The target was a DUF427 domain-containing protein from Ferroplasma sp.

Target sequence: MVHKIDYEKNGHHITVSPLKGRIKITLDGNTLAESTHALELKEDGYEKVYYIPLKDVKAEVIRSGTRTVCHYKGKASYYSMKLNDRIVKDAIWQYSDPSPEFTVLKDYVSFYTKNIDHVEISEE

Starting nanobody, numbered sequentially: QVQLQESGGGLVQPGGSLRLSCAASGDISSLNSFGWYRQSPGKQRELVATIDEPPPGPHVYSVKGRFTISRENAKNAWYLQMNSLKPEDTGVYYCHAIDEDYRESWGQGTQVTVSS

A model of the two together, with the target as the first chain:
Amino acid sequence: MVHKIDYEKNGHHITVSPLKGRIKITLDGNTLAESTHALELKEDGYEKVYYIPLKDVKAEVIRSGTRTVCHYKGKASYYSMKLNDRIVKDAIWQYSDPSPEFTVLKDYVSFYTKNIDHVEISEE
Amino acid sequence: QVQLQESGGGLVQPGGSLRLSCAASGDISSLNSFGWYRQSPGKQRELVATIDEPPPGPHVYSVKGRFTISRENAKNAWYLQMNSLKPEDTGVYYCHAIDEDYRESWGQGTQVTVSS
């Protein structure tokens, strides 16, 4: 299913669109996620964010108790990531209870880019 | 439990400015959303400005450039600077906060009246 969102409220603009091709995310030589069904989110004031289906996450994850809210996108929950012998706290987020306008994000997650050493996008 | 108290409302002429303050007390360390809403007569309460802490990072929103929200580092206070006020800005202004369990807290409201 192809989802495209072009949302604007009070001058604040958010778009979501399918990312064409394959995305692969790695850290310290470990593949964290790989998908041909990712989404690209662009939001005023933020760098572009990739959302990857939860089922395509390869990293070992631990559900966190941390929860936050965005007045536009809804309620977010978090996962910590176990990497080798360490825990990277709250490295992954999911809008698990999204606003009605952003229900496409419900089964997707994204990674904090500060904790990622490589994001590869290839066309297919 | 979180208690919120607004101050700084009042009567102002069109084109004037007001600064609203929200003082927060109680279990404030878990707050991660700090906002201002307003309710004009006969209308529903609406978001005016917010500082959220969602992923990927803090988000600040204000209605056009006339309103600016700011927050103390300790989460015990946040402010709404309102410039170039117009009669349509008249209403009751409420401070609002959300914690990490999605519990909402509201102040009692402060009246802002923009009239000549």

All structures and effects on binding were computed with a model rather than measured.

## Mutant 1

The nanobody's mutations were S to L at position 33 in CDR1 and P to V at position 58 in CDR2. S33 had grazed target V69 and H71, and the P58 backbone had hydrogen-bonded to target Y46. Computed binding fell sharply. No reliable binding pose emerged, leaving the cause uncertain.

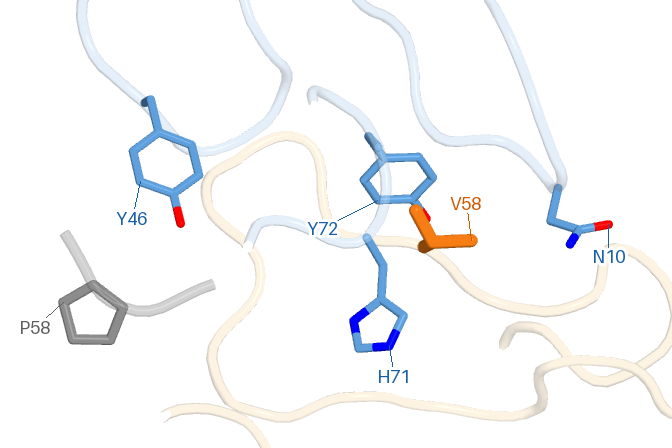
P to V at position 58 on the earlier pose (old side chain gray, new orange), with target Y46 and Y72 (blue). The close-ups each come from a single predicted structure, whose polar contacts are dashed; only those that persist from model to model count as bonds in the text.

## Mutant 2

This mutant combined P to Y at position 55, G to M at position 57 and, in CDR3, Y to N at position 102. P55 had nestled against target A76, Y78, W93 and Y95, G57 had hydrogen-bonded to target Y46, and Y102 had rested on target R67, T68 and K75. Predicted binding was far weaker. The model found no dependable pose, possibly because two well-packed rings had been replaced.

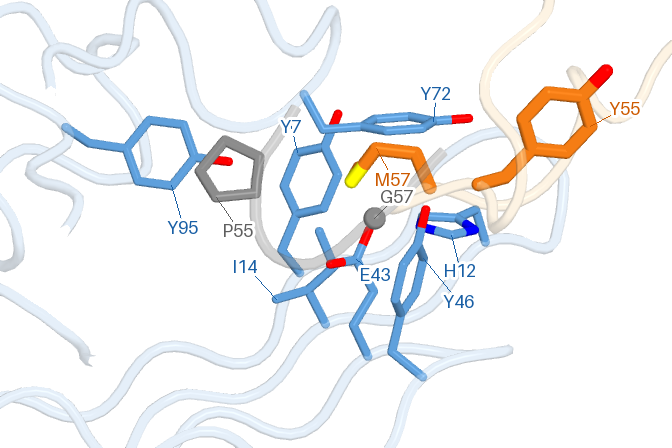
P to Y at position 55 and G to M at position 57 on the earlier pose, with target Y46 and Y95.

## Mutant 3

Next came S to K at position 33, I to Q at position 98 and D to G at position 101. I98 had packed against target V69, which S33 grazed, and D101 had brushed target R67. Computed binding dropped steeply. The pose became uncertain, perhaps partly through losing hydrophobic cover for target V69.

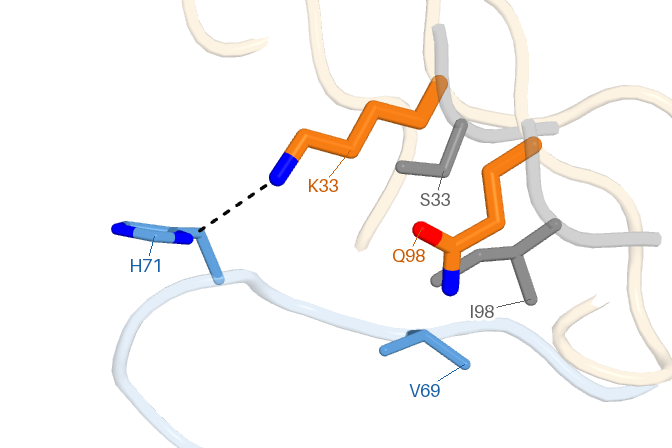
I to Q at position 98 and S to K at position 33, with target V69 and H71.

## Mutant 4

The mutations were S to N at position 33, P to V at position 56 and H to L at position 59. S33 had bordered target V69, P56 had touched target Y46 and W93, and H59 had also contacted Y46. The mutant was predicted to bind much more weakly. Without a trustworthy pose, disruption around target Y46 remained a guess.

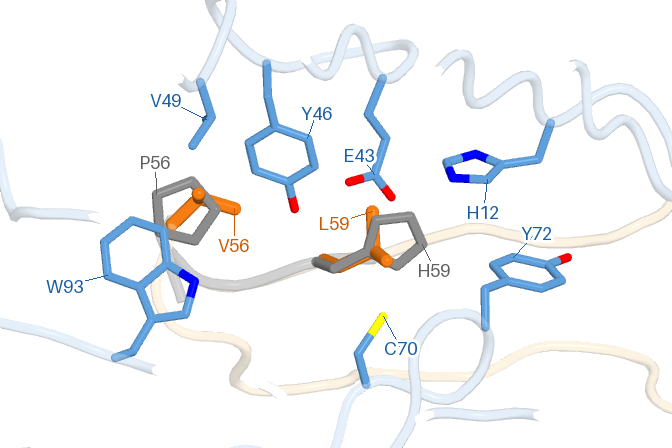
H to L at position 59 and P to V at position 56, with target Y46 and W93.

## Mutant 5

N to D at position 32 accompanied P to R at position 56 and D to E at position 101. N32 had hydrogen-bonded to the backbone of target R67, which D101 brushed, and P56 had lain against target Y46 and W93. Computed binding went far down. No convincing pose formed, though arginine may have been repelled by nearby target K73.

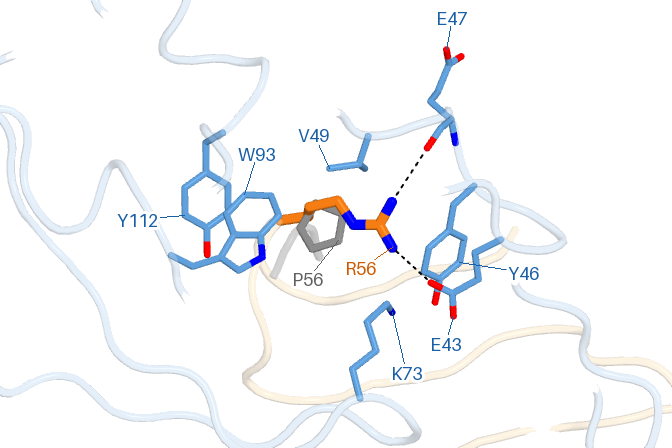
P to R at position 56, with target Y46, K73 and W93.

## Mutant 6

CDR3 received E to S at position 100, Y to W at position 102 and R to E at position 103. E100 had skimmed target R67, Y102 had hydrogen-bonded to the target's A76 backbone, and R103 had lacked a stable contact. Computed binding went up, and this mutant replaced the starting design as the running best.

S100 formed a backbone-to-backbone hydrogen bond with target R67. W102 lay against target R67, K75 and A76 and hydrogen-bonded to the T68 backbone. Its broad ring plausibly suited the long arginine and lysine side chains, although no mutation was tested alone.

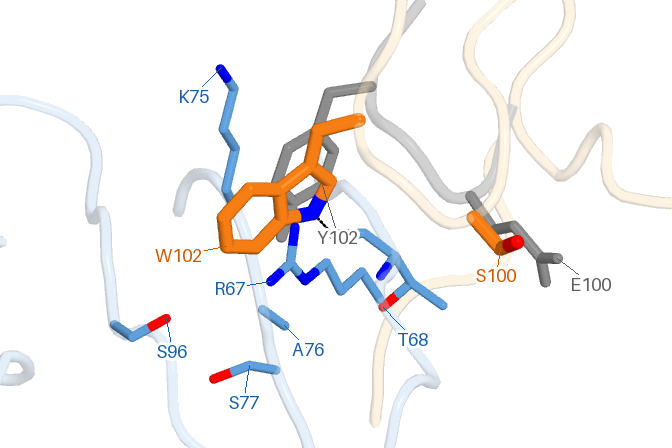
Y to W at position 102 and E to S at position 100, with target R67, T68 and K75.

## Mutant 7

CDR2 received P to L at position 55, G to R at position 57 and P to G at position 58. P55 had occupied the target's aromatic patch (Y78, W93, Y95), while the other two had made backbone hydrogen bonds to target Y46. Predicted binding weakened greatly. L55 merely grazed target Y78 and both bonds disappeared, suggesting that the rigid prolines had helped shape the loop.

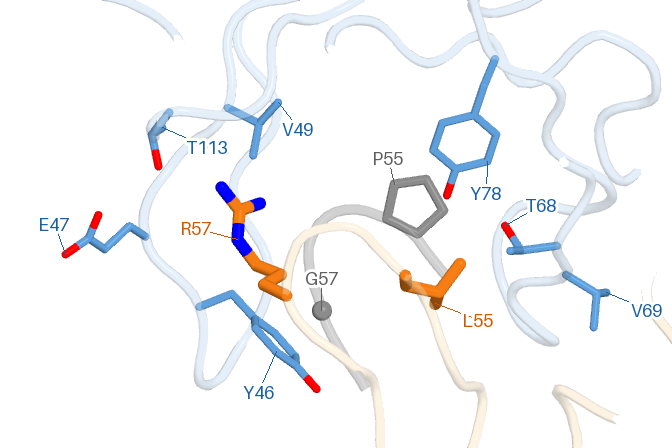
P to L at position 55 and G to R at position 57, with target Y46 and Y78.

## Mutant 8

This mutant carried P to E at position 56, S to D at position 100 and D to L at position 101. P56 had touched target Y46 and W93, while S100 had bonded to target R67 and D101 had brushed it. The mutant was predicted to bind more tightly and became the running best.

E56 formed a salt bridge with target K73 and hydrogen bonds to Y51 and Y95, which probably outweighed repulsion from nearby target E43. Contacts at binder positions 100 and 101 changed little, though those mutations may have contributed.

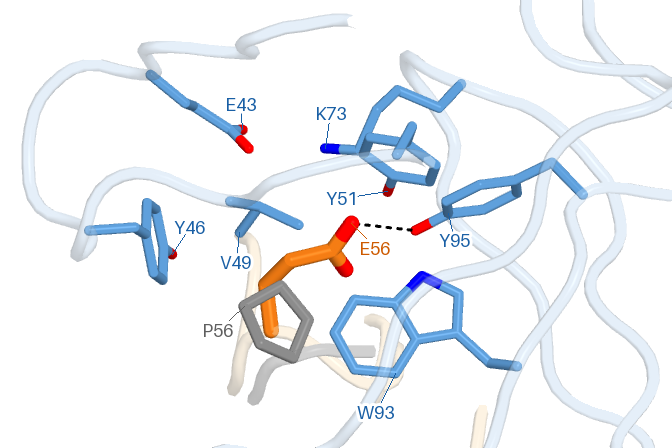
P to E at position 56, with target E43, Y51, K73 and Y95.

## Mutant 9

The mutations were S to D at position 33, P to H at position 54 and L to Q at position 101. S33 had grazed target V69, P54 had packed against target C70, and L101 had skimmed target G65 and R67. Computed binding fell steeply. D33 and Q101 gained contacts, but H54 scarcely reached target C70, so losing the proline's fit may have dominated.

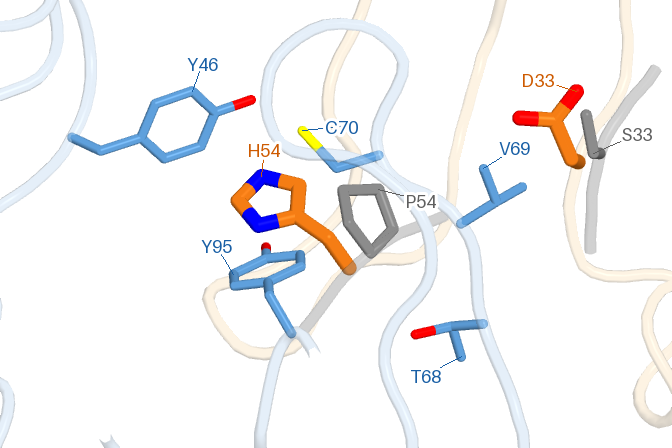
P to H at position 54 and S to D at position 33, with target V69 and C70.

## Mutant 10

G to P at position 57 was paired with L to Y at position 101. G57 had lightly touched target Y46, and L101 target G65 and R67. Much weaker binding was predicted. P57 packed against target Y46 and Y101 stayed peripheral, while binder P55 lost target Y112. These modest changes explained little, though the loop may have needed glycine's backbone freedom.

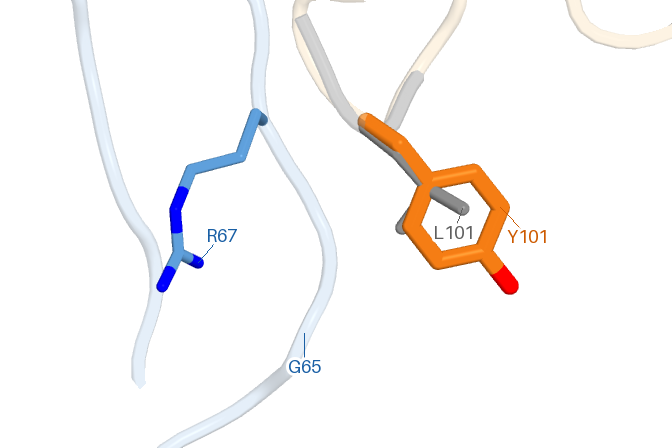
L to Y at position 101, with target G65 and R67.

## Mutant 11

H to V at position 59 accompanied W to E at position 102. H59 had contacted target E43, Y46, C70 and Y72, and W102 had covered target R67, K75 and A76. Computed binding plunged. The model could not place the binder reliably, perhaps for want of the aromatic ring at position 102.

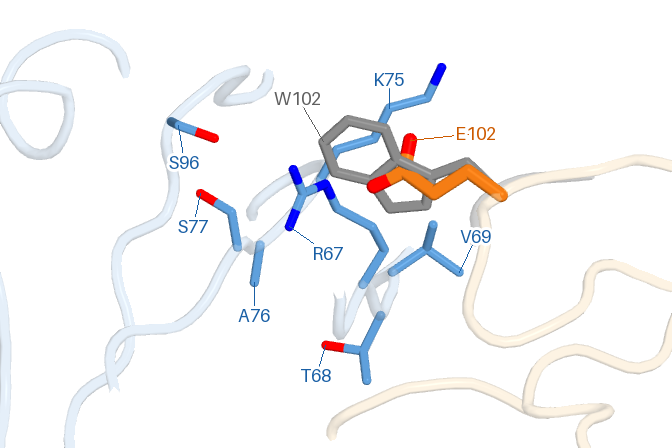
W to E at position 102 on the earlier pose, with target R67, K75 and A76.

## Mutant 12

Next came E to G at position 56, D to S at position 100 and L to Y at position 101. E56 had engaged target Y51, K73 and Y95, and the other two had touched target R67. Predicted binding declined sharply. G56 only brushed target Y46 and Y112, whereas S100 and Y101 preserved the earlier contacts, pointing to the lost glutamate as the likely cause.

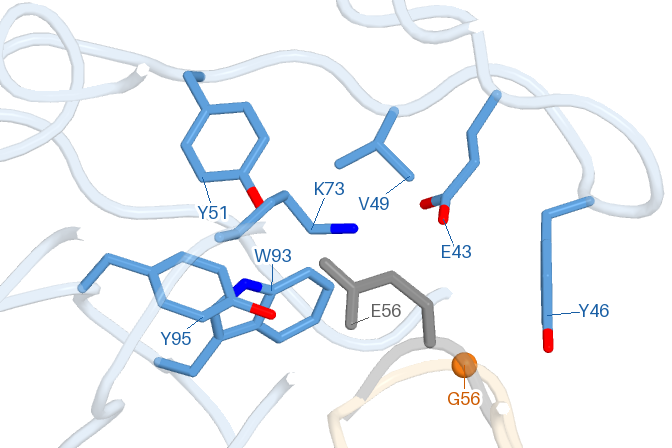
E to G at position 56, with target Y51, K73 and Y95.

## Mutant 13

This mutant combined S to N at position 33, T to V at position 50 and L to F at position 101. S33 had grazed target V69, T50 had rested on target H71, and L101 had skimmed target G65 and R67. Computed binding went down. N33 gained a hydrogen bond to the target's V69 backbone and F101 remained marginal, but V50 lost target H71, possibly the costlier change.

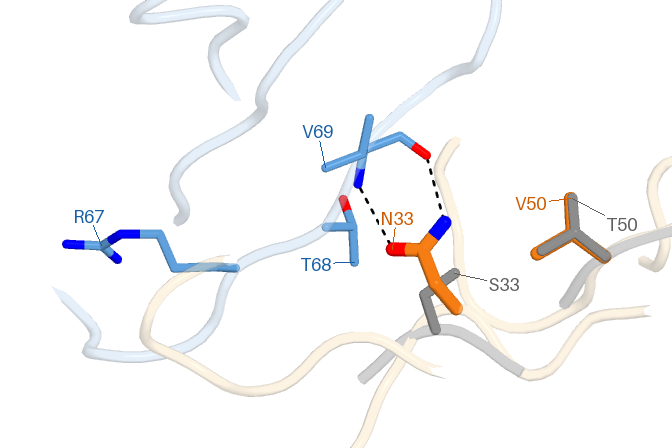
S to N at position 33 and T to V at position 50, with the old binder on the new pose beside target T68 and V69.

## Mutant 14

The mutations were T to E at position 50, P to T at position 55 and D to N at position 100. The old residues had contacted the target's H71, aromatic patch and R67, respectively. The mutant was predicted to bind far more weakly. The pose shifted, and although E50 and N100 hydrogen-bonded to the target backbone, T55 made no lasting contact. Vacating the aromatic patch probably outweighed those bonds.

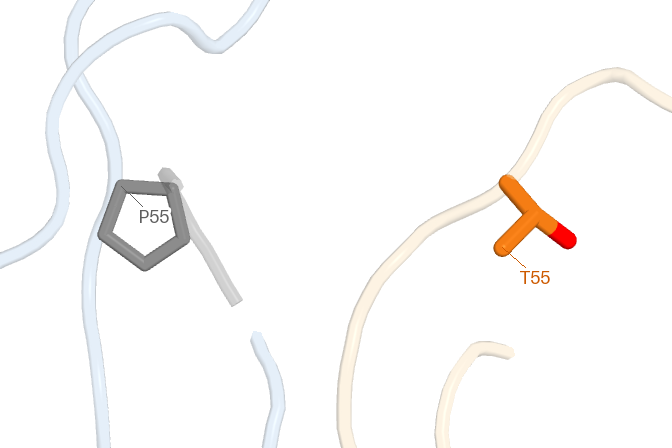
P to T at position 55, with the old binder laid onto the new pose.

## Mutant 15

I to A at position 98 was paired with W to Y at position 102. I98 had covered target V69, and W102 target R67, K75 and A76. Computed binding dropped greatly. A98 no longer reached the target, and Y102 hydrogen-bonded to target A76 instead of T68. Both smaller side chains probably buried less surface.

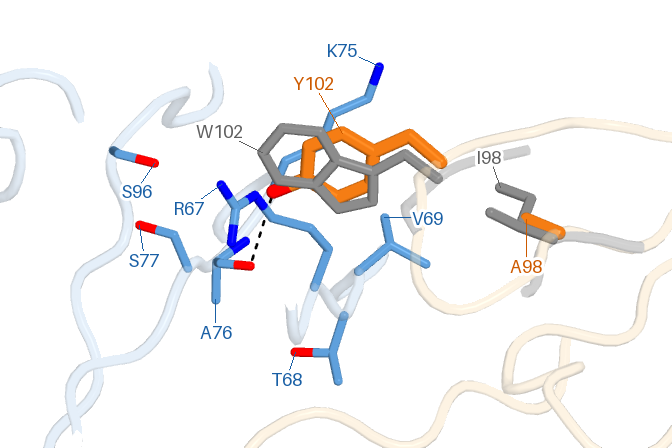
W to Y at position 102 and I to A at position 98, with target R67, V69 and K75.

## Mutant 16

H to T at position 59 accompanied D to N at position 100. H59 had hydrogen-bonded to target E43 and Y46, and D100 to target R67. Computed binding rose, making this the running best.

T59 touched the target only lightly, N100 kept its backbone bond, and binder G57 regained its bond to target Y46. A smaller residue at position 59 may have let CDR2 settle, but the contacts did not clearly explain the gain.

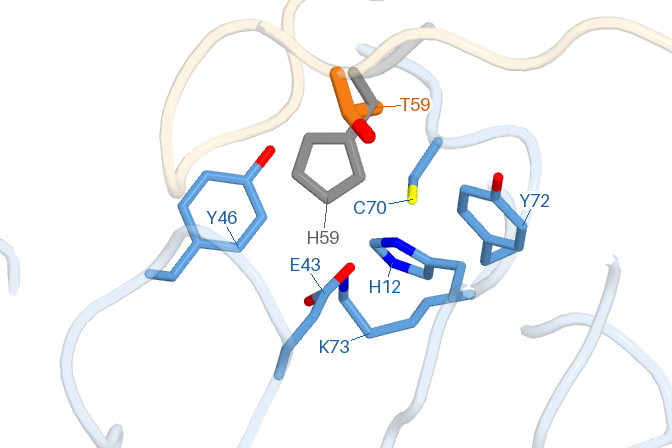
H to T at position 59, with target H12, Y46, C70 and Y72.

## What the predictions favored

Mutant 16, which also carried the mutations of mutants 6 and 8 with position 100 changed again, was best overall. It was predicted to bind far more tightly than the starting nanobody.

Final sequence: QVQLQESGGGLVQPGGSLRLSCAASGDISSLNSFGWYRQSPGKQRELVATIDEPPEGPTVYSVKGRFTISRENAKNAWYLQMNSLKPEDTGVYYCHAIDNLWEESWGQGTQVTVSS

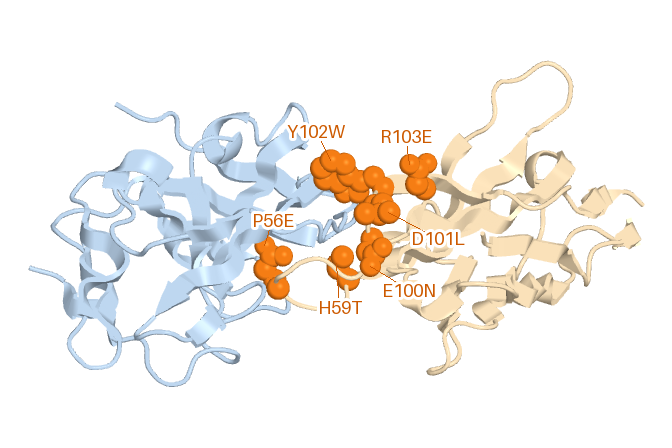
The final complex, with the target pale blue, the binder pale orange and side chains differing from the start as orange spheres.

Because mutations came in groups, individual preferences remained inferences. In the binder's CDR2, the predictions favored T50 against target H71, P54 against target C70, P55 in the aromatic patch and a glutamate at 56 reaching target K73, Y51 and Y95. G57 and P58 presented their backbones to target Y46, beside a small polar residue at 59.

In CDR3, they favored hydrophobic I98 over target V69 and a large aromatic at 102 against target R67 and K75, with binder N32 and N100 bonding to the R67 backbone. They disfavored mutants that replaced P54, P55, G57 or P58, enlarged S33, or gave up hydrophobic bulk at 98 or 102, even when new hydrogen bonds formed.